# Reviewing a minibinder against a Flavobacteriales aminoglycoside phosphotransferase

The target was a protein annotated as an aminoglycoside phosphotransferase from a Flavobacteriales bacterium, possibly a single domain of it.

Target sequence: MNKPQTLRSLIDAWFRKQGFRQLRFKGPTERITTHHMDHTLVYKLHNRPDHDTFYKEATGGSLIVFEVSTQDGAVRYDGYCPLLLFGIWERKLSFKADAGKLAPYRKEGFEMEQQFLALLERHSSGQT

Starting 90-residue minibinder: PSPYEELKSLAEYYGRVLGKETKELMKDYSEETTRKYIDFITRNFKRILNSKVEEELEEDPDWGLITEEIIEELGEIFKEIVKKEVFENN

Structure prediction before any mutation:
């Protein structure tokens, strides 16, 4: 007999299949470093109570992040692509990075969120 | 400039930049999908504002005047500018 896949295990499997890693926080924040060409980019992510954080390096050294909670028998999530501050806090560069070069990367994060929502909708329908 | 005026300037600047970007990027998408994308980048913008406040607060207590209500207001300013660029400018 096949046990029903729990909602949490479905989500974990999906993120793994999409190439996400789960971030383990040792304090209130963690830093993720990516490299693109000759640039090192640093992102500071905040530990969100009652959520697990999944992240993936995407095109151009960008980062796609999901904060997910399955408490209360439902999924709460926030998906975002940190608008590249370019690790700029660390290198004293400002918000003046060329936002236009990041447009394809923001769309990649948005599309991933839409796919995640579709997964959740399929699971909800299959439970009926 | 005050912390608020600095953040408002960012909201206005990035609202225009990302609005023009969004118009081009989403030109072949439905209005419904485009509005979902605008909501997505607005959430991202508010996270950036919170990060900036947190960092500035380490060195300047005046940044403590930036409340969550102010961040929400600035997010709405950003969003309205993006919507104007996407739907009202040709």
């Amino acid at each position: 007999m096949n046990k029903p896949q729990t909602l949490r295990s479905l989500i974990d499997a999906w993120f793994r299949k999409q190439g996400f890693r789960q971030l383990r926080f040792k304090g209130p924040t963690e830093r993720i470093t990516t490299h693109h060409m000759d640039h090192t980019l640093v992102y500071k992510l905040h530990n969100r109570p009652d959520h697990d954080t999944f992240y993936k390096e995407a095109t151009g050294g960008s980062l796609i992040v999901f904060e997910v909670s399955t408490q209360d028998g439902a999924v709460r999530y926030d998906g975002y692509c940190p608008l590249l501050l370019f690790g700029i806090w660390e290198r004293k560069l400002s918000f003046k990075a060329d936002a236009g070069k990041l447009a394809p990367y923001r769309k990649e994060g948005f599309e991933m969120e839409q796919q995640f929502l579709a997964l959740l909708e399929r699971h909800s329908s299959g439970q009926t | 400039p005050s912390p608020y005026e600095e953040l408002k300037s960012l909201a206005e600047y990035y609202g225009r930049v990302l609005g023009k970007e969004t118009k081009e990027l989403m030109k072949d998408y439905s209005e419904e999908t485009t509005r979902k994308y605008i909501d997505f980048i607005t959430r991202n913008f508010k996270r950036i504002l919170n990060s900036k406040v947190e960092e500035e607060l380490e060195e300047d207590p005046d940044w403590g005047l930036i409340t969550e209500e102010i961040i929400e207001e600035l997010g709405e300013i950003f969003k309205e500018i993006v919507k104007k660029e996407v739907f009202e400018n040709n």

The site spanned a target strand carrying Asp78 and Tyr80, a helical stretch including Arg106, Phe110 and Glu113, and a loop bearing Phe95. Binder helix 1 lay along the target's Phe95, Ala99 and Ala103, while helix 2 ran from Phe110 across Tyr80 toward Trp89. All structures and binding effects here were computed, and none was tested by experiment. Each trial was made on the running best, initially the starting design, and compared with it.

## Charged and aromatic positions on helix 2

In trial 1, the E54V variant's predicted affinity for the target was maintained. Binder Glu54 had formed a salt bridge with target Lys44 and a hydrogen bond with His46, and valine kept neither. The neighboring binder Glu55 took over the bridge, which may have offset the loss. The change was not kept.

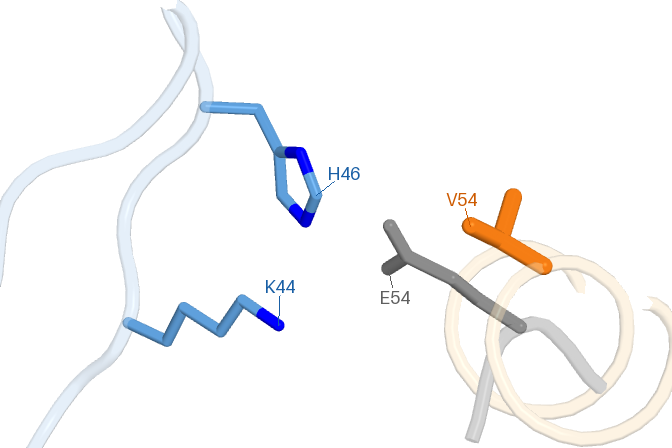
E54V beside target Lys44 and His46, with the old side chain in gray, the new one in orange and target residues in blue. Only one of the repeated predictions is pictured each time, with dashes for its possible hydrogen bonds; the text goes by what most predictions agree on, which may be fewer bonds.

Trial 2 set F40E against the running best, and predicted binding was far weaker. Binder Phe40 had rested against target Tyr80, Gly109, Phe110 and Glu113, and the variant could not be placed reliably on the target. Glutamate probably failed both by removing a broad nonpolar ring and by putting a negative charge next to Glu113.

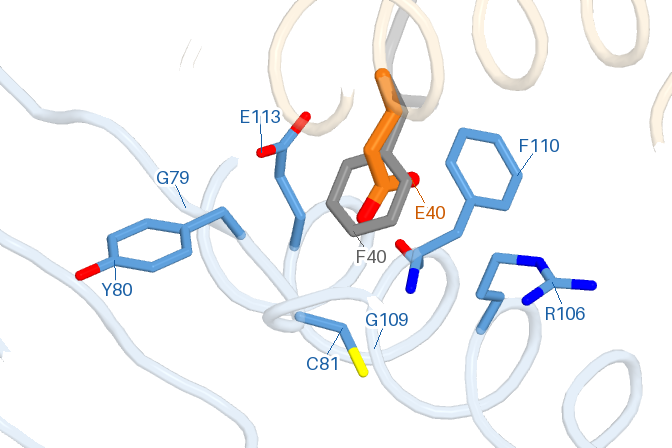
F40E laid onto the earlier pose, near target Tyr80, Gly109, Phe110 and Glu113.

## The face toward target Phe95, Phe110 and Tyr80

In trial 3, Y14F/E21D/Y37F was modeled as a severely compromised binder, with no dependable docking. Binder Tyr14 had hydrogen-bonded to the backbone of target Phe95, Glu21 had paired with target Arg106, and Tyr37 had leaned on Arg106 and Phe110. Both tyrosines lost their hydroxyls and the acid was shortened, so these conservative-looking changes may have cost several polar interactions together.

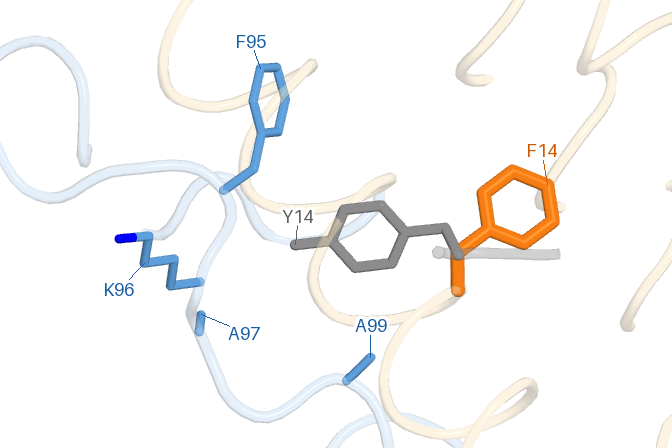
Y14F laid onto the earlier pose, near target Phe95, Lys96 and Ala99.

The E21D/N44F/E55S variant of trial 4 was predicted to be much less able to bind. No convincing complex emerged. Binder Asn44 had touched target Tyr80 and hydrogen-bonded to the Cys81 backbone, a bond that a phenylalanine side chain cannot make. That was one plausible cause, although Glu21 was also shortened and binder Glu55, which only grazed target Trp89, was replaced.

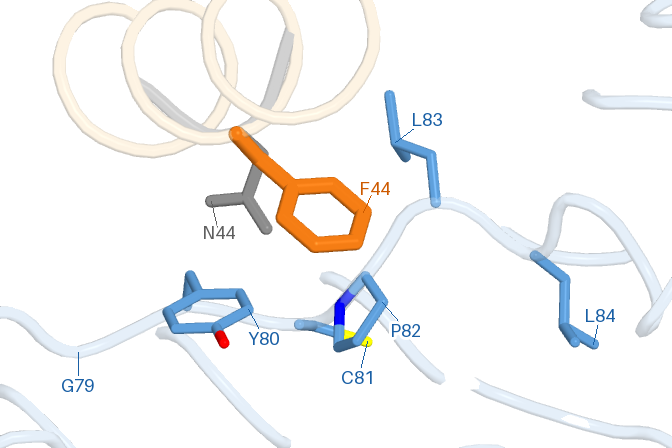
N44F laid onto the earlier pose, near target Tyr80, Cys81 and Leu83.

Trial 5, K36I/Y37F/N44W, amounted to a large downgrade in predicted binding, and its placement was uncertain. Binder Lys36 and Tyr37 had both contacted target Phe110, and both became more hydrophobic. Tryptophan at 44 may have been too bulky for asparagine's place beside target Tyr80 and Cys81, but the effects could not be separated.

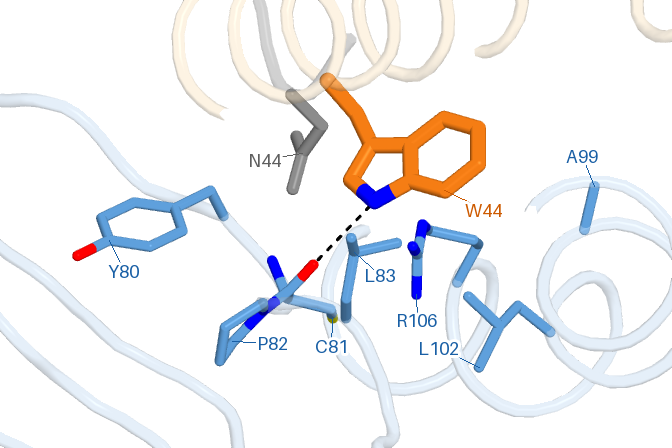
N44W among target Tyr80, Cys81, Leu83 and Arg106.

For Y14F/L25Y/R43E in trial 6, the computed verdict was much worse binding, without a well-defined complex. Binder Arg43 had bridged target Asp78 and Glu113, so a glutamate there would be expected to turn attraction into repulsion. The loss of the binder's Tyr14 hydroxyl, or a larger residue where Leu25 met target Lys107, could also have contributed.

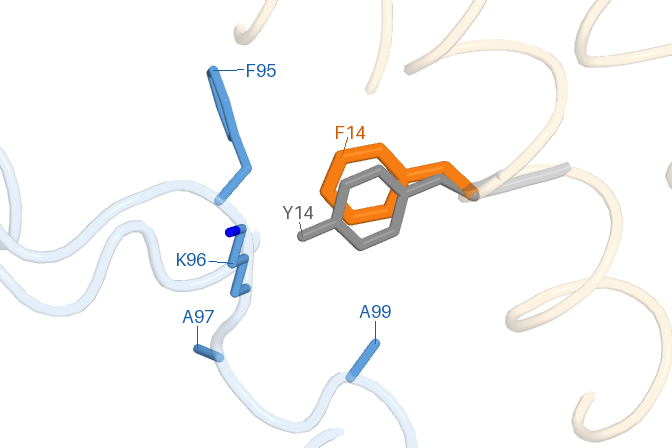
Y14F overlaid on the earlier pose, beside target Phe95, Ala97 and Ala99.

In trial 7, the Y37I variant's predicted affinity decreased sharply. Binder Tyr37 had lain against target Arg106 and Phe110, and this change alone left the docking unresolved. Isoleucine is shorter and branched, and presumably could not replace a flat ring against those side chains. Hydrophobicity alone did not seem sufficient here.

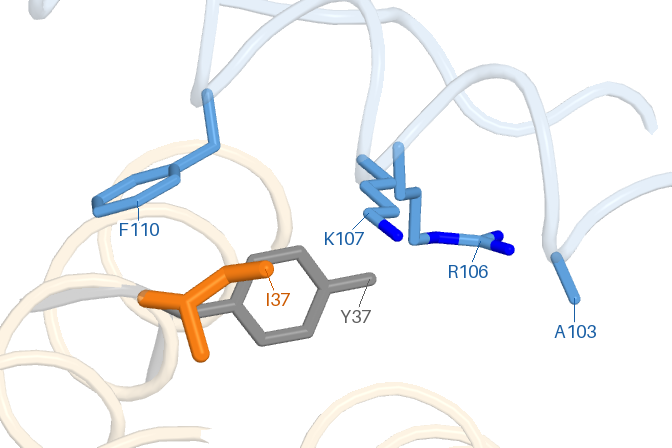
Y37I near target Arg106, Lys107 and Phe110.

Trial 8 compared E21K/F40I/R43Y with the running best and came out far weaker in the model, with no trustworthy binding mode. It reversed the binder charge facing target Arg106, removed the ring beside target Tyr80 and Phe110, and withdrew the positive partner of Asp78 and Glu113. The change at 40 echoed trial 2, but no single cause was isolated.

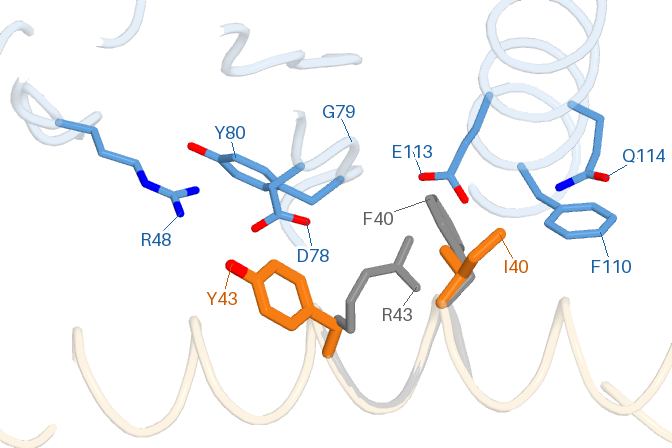
F40I and R43Y laid onto the earlier pose, near target Asp78, Tyr80, Phe110 and Glu113.

## Helix 1 and the far end of helix 2

In trial 9, L10I/E21I/E54I was predicted to bind about as well as the running best. Binder position 10 lost contact with target Phe95, and position 54 let go of Lys44 and His46. Ile21 gave up the Arg106 salt bridge and sat against target Ala99 and Ala103. Meanwhile, binder Tyr13 reached target Phe95 and Lys96, and binder Arg47 hydrogen-bonded to Tyr80. The lost contacts appeared replaceable, and the changes were not kept.

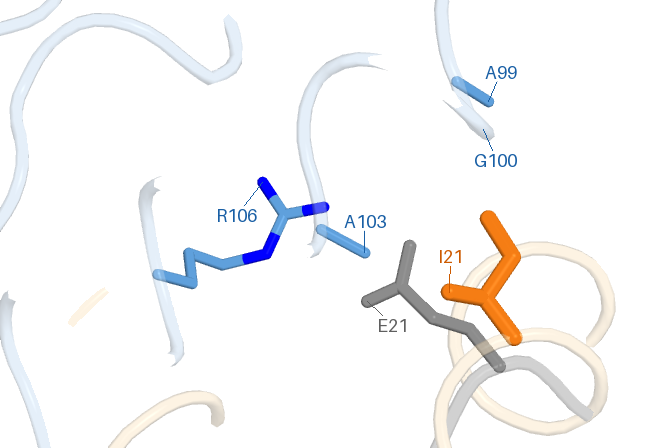
E21I near target Ala99, Ala103 and Arg106.

The E55D variant of trial 10 was expected to be about as able to bind as before. Binder Glu55 had only brushed target Trp89, and aspartate made no lasting contact, so there was probably little to lose. New contacts from binder Leu10 to target Trp89 and from Leu25 to Ala103 brought no clear benefit. The starting design remained the running best.

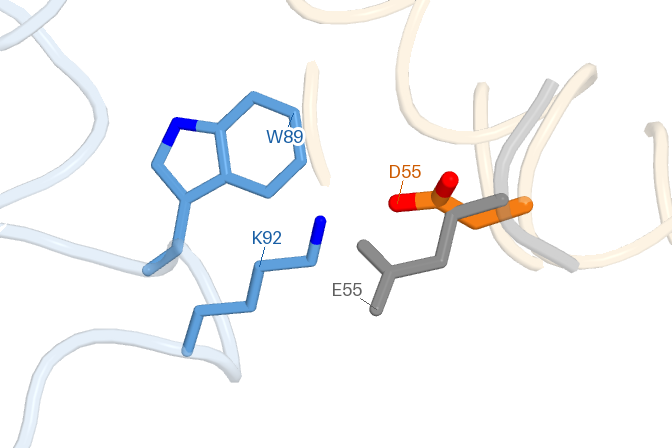
E55D near target Trp89 and Lys92.

Trial 11, E21S/M26W/K36I, was a steep downgrade in modeled binding, and no reliable pose was found. Serine removed the salt bridge to target Arg106, though trial 9 had tolerated that loss. Suspicion therefore fell more on the binder positions near target Phe110, where a large tryptophan replaced the lightly touching Met26 and a branched isoleucine replaced Lys36.

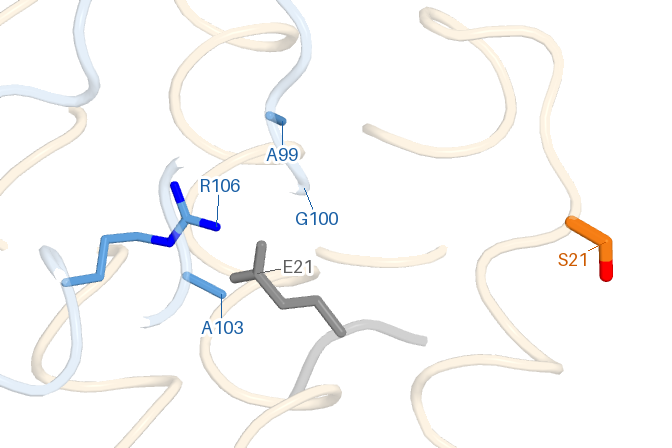
E21S laid onto the earlier pose, near target Ala99, Ala103 and Arg106.

For E21R in trial 12, the computed verdict was improved binding, and it became the running best. Binder Glu21 had touched target Ala103 and paired with Arg106, whereas arginine had no consistent partner on the target. The contacts did not explain the gain. They did show that the original salt bridge was dispensable in the model.

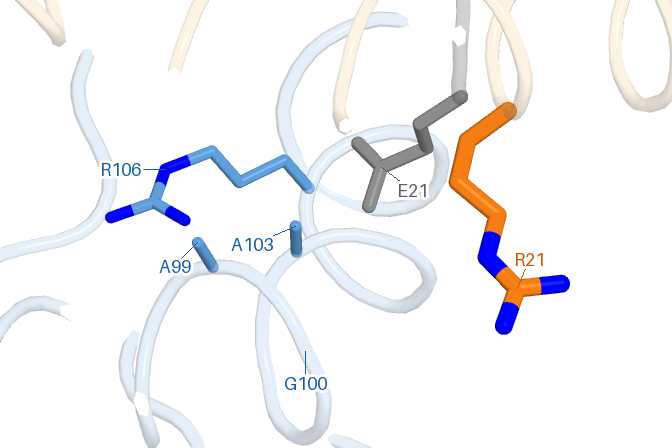
E21R near target Ala99, Ala103 and Arg106.

## The pocket between target Tyr80 and Phe110, and its flanks

In trial 13, the Y13I/Y14R/F40L variant's predicted affinity decreased greatly, and its position on the target was unclear. Binder Tyr14 had contacted target Ala99, with Tyr13 just skimming it, while Phe40 filled the space among target Gly79, Tyr80, Arg106, Gly109, Phe110 and Glu113. Leucine may have underfilled that pocket, although the helix 1 rings were lost at the same time.

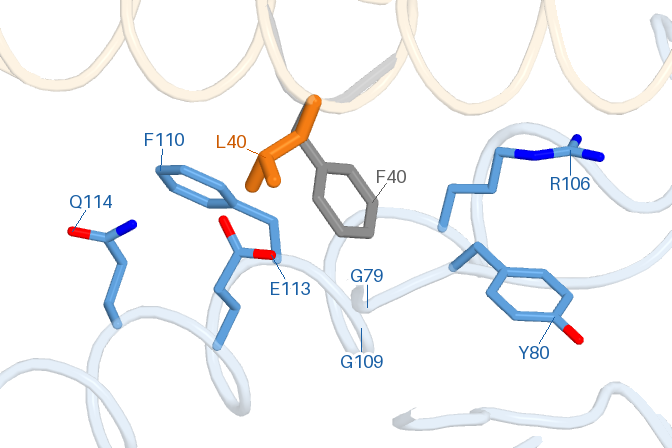
F40L laid onto the earlier pose, among target Tyr80, Arg106, Phe110 and Glu113.

Trial 14 set Y13H/F40L/K52D against the running best, and predicted binding was much weaker, with no settled arrangement. Binder Lys52 had rested on target Phe95, and a short, acidic aspartate would poorly mimic its long hydrocarbon stem. Tyr13 had contributed little contact. F40L, shared with trial 13, was a likely cause but was never tested alone.

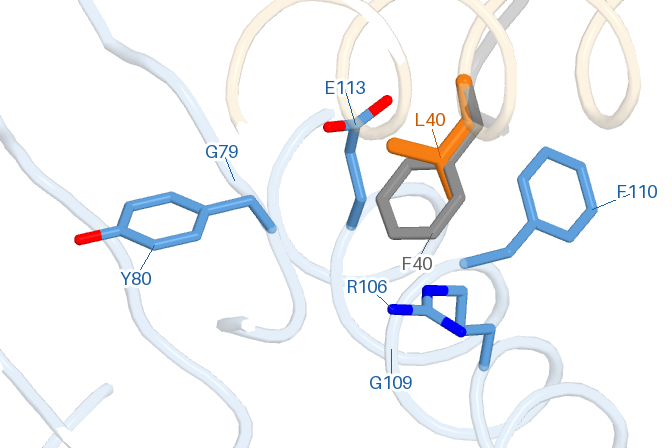
F40L overlaid on the earlier pose, near target Gly79, Tyr80, Gly109 and Phe110.

In trial 15, S9N/Y29D/F40W was modeled as an improved binder, and all three changes were carried forward. Binder Trp40 occupied much the same pocket as phenylalanine and added a hydrogen bond to the backbone of target Arg106. An indole offers both a broader surface and an NH donor, which may suit this mix of rings and exposed backbone.

Binder Asp29 traded tyrosine's contact with target Lys107 and hydrogen bonds to Lys107 and Glu111 for a salt bridge with Lys107. Position 9 stayed off the interface, while binder Tyr14 gained contact with target Lys96 and a bond to its backbone. Both Trp40 and Asp29 were plausible contributors, and neither was isolated.

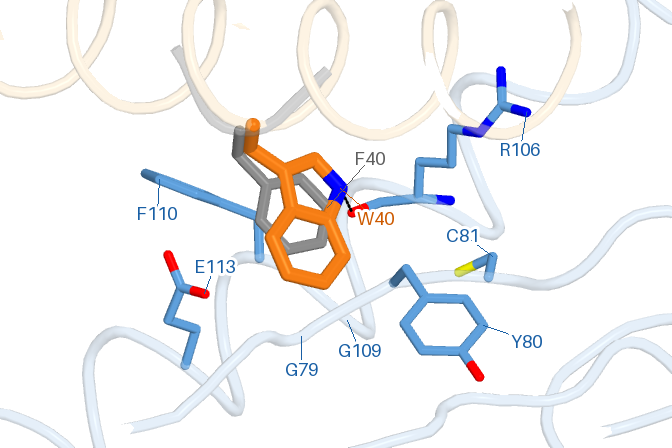
F40W among target Tyr80, Arg106, Gly109, Phe110 and Glu113.

## Helix 1 and the target's Asp78–Cys81 segment

The L18F variant of trial 16 was predicted to be about as able to bind as the running best. Binder Leu18 had only lightly met target Ala99 and Arg106, whereas phenylalanine settled against Arg106. The ring was accommodated but apparently added little, so leucine stayed.

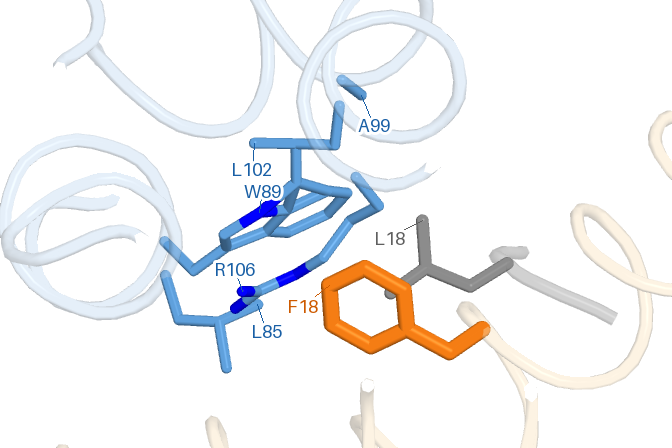
L18F near target Ala99, Leu102 and Arg106.

Trial 17, D28N/R43K/N44H, was an upgrade in predicted binding and became the running best. Binder Lys43 preserved arginine's salt bridges with target Asp78 and Glu113 and its hydrogen bond to the Gly79 backbone. His44 kept the Tyr80 contact and the Cys81 backbone bond, and now lay against target Cys81 and Pro104 instead of Arg106. A compact ring that still hydrogen-bonds may fit here better than the phenylalanine or tryptophan tried earlier.

Position 28 had no regular target contact before or after. Binder Arg47 no longer sat near the like-charged target Arg48, but lost its salt bridge with Glu67, and binder Leu25 lost a backbone hydrogen bond to target Lys107. The gain could be credited only to the set.

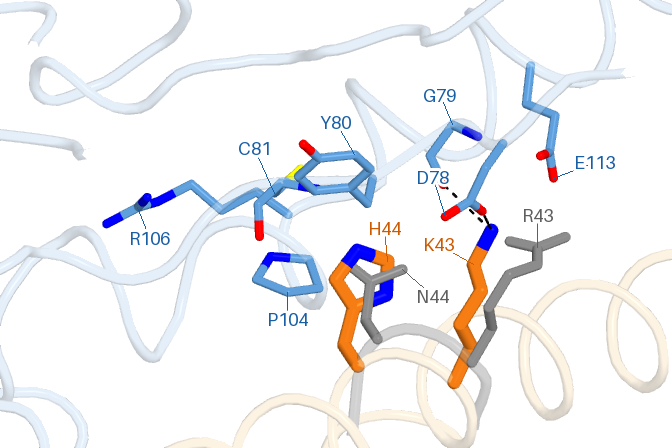
N44H and R43K near target Asp78, Tyr80, Cys81, Pro104 and Glu113.

For V17L in trial 18, the computed verdict was steady binding. Binder Val17 had touched target Phe95, while leucine merely grazed Ala99. Losing that contact at little cost suggested a permissive position, and valine was retained.

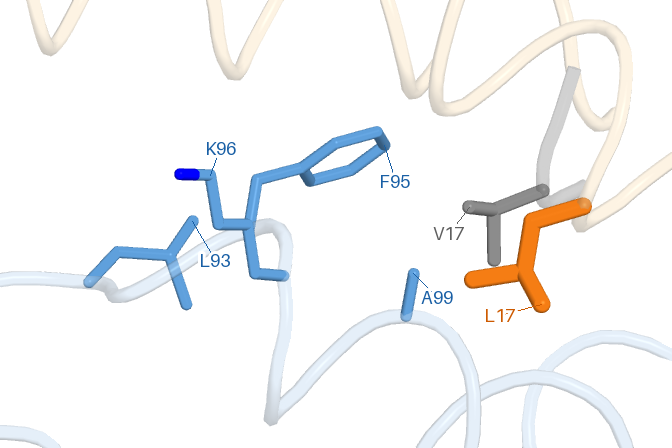
V17L near target Phe95, Lys96 and Ala99.

In trial 19, the L18K/W40Y/E55Y variant's predicted affinity decreased markedly, and it could not be docked convincingly. In the running best, binder Leu18 lay against target Tyr105, and Trp40 filled its pocket while now hydrogen-bonding to the backbone of target Pro104. Tyrosine's smaller ring and differently placed donor may have fitted poorly, and lysine put a charge at a nonpolar contact. Binder Glu55 had no persistent target contact to lose.

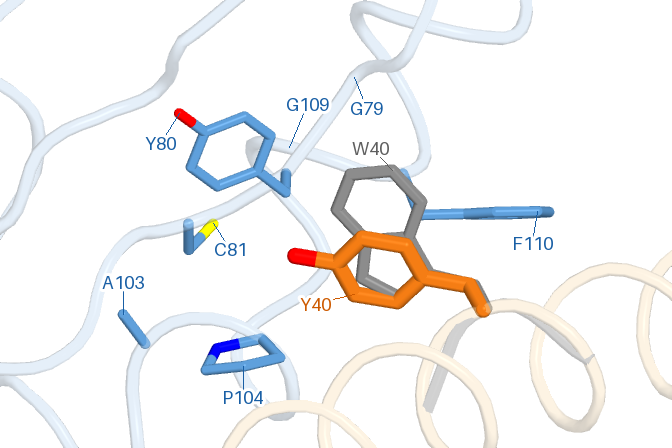
W40Y laid onto the earlier pose, near target Tyr80, Pro104, Gly109 and Phe110.

## The whole interface

The best design overall came from trial 17 and carried S9N/E21R/D28N/Y29D/F40W/R43K/N44H. It was predicted to bind far better than the starting design, with a confidently modeled interface.

Final sequence: PSPYEELKNLAEYYGRVLGKRTKELMKNDSEETTRKYIDWITKHFKRILNSKVEEELEEDPDWGLITEEIIEELGEIFKEIVKKEVFENN

In this complex, binder Leu18, Arg21, Thr22 and Tyr37 gathered around target Tyr105. Arg21 also reached target Phe95, and binder Tyr14 hydrogen-bonded to the backbone of target Glu90.

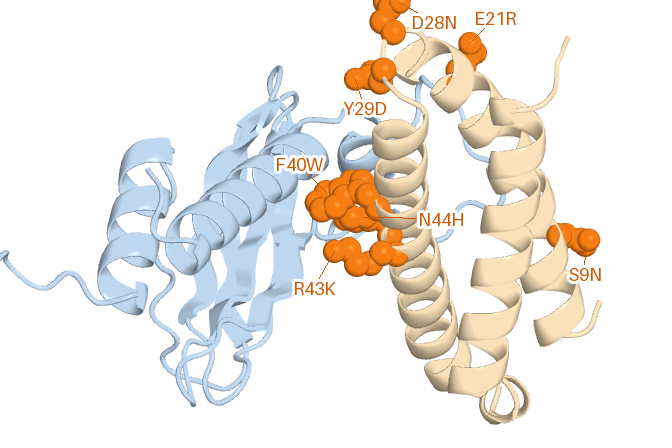
The final complex, with the target in pale blue, the binder in pale orange and side chains that differ from the start as orange spheres.

## What this target wants from a binder

The predictions favored an interface carried by binder helix 2, with a large aromatic at 40 between target Tyr80 and Phe110 and tyrosine at 37 against Tyr105, Lys107 and Phe110. Phenylalanine or tryptophan served at 40, with tryptophan in the best design. They also favored a positive residue at 43 facing target Asp78 and Glu113, and a compact hydrogen-bonding residue at 44, histidine or asparagine, for the Cys81 backbone. Binder Arg47 supplied a further partner for Asp78.

Around that core, the predictions favored arginine over glutamate at 21, and the best design had aspartate at 29 opposite target Lys107. Binder positions 17, 18, 54 and 55 tolerated certain changes without benefit.

The clearest changes to avoid were F40E and Y37I, each enough alone for a large predicted loss. Isoleucine, leucine or tyrosine at 40, loss of the positive charge at 43, phenylalanine or tryptophan at 44, and replacement of Tyr14, Lys36 or the Tyr37 hydroxyl appeared only in combinations that fared poorly, so the case against each was less certain.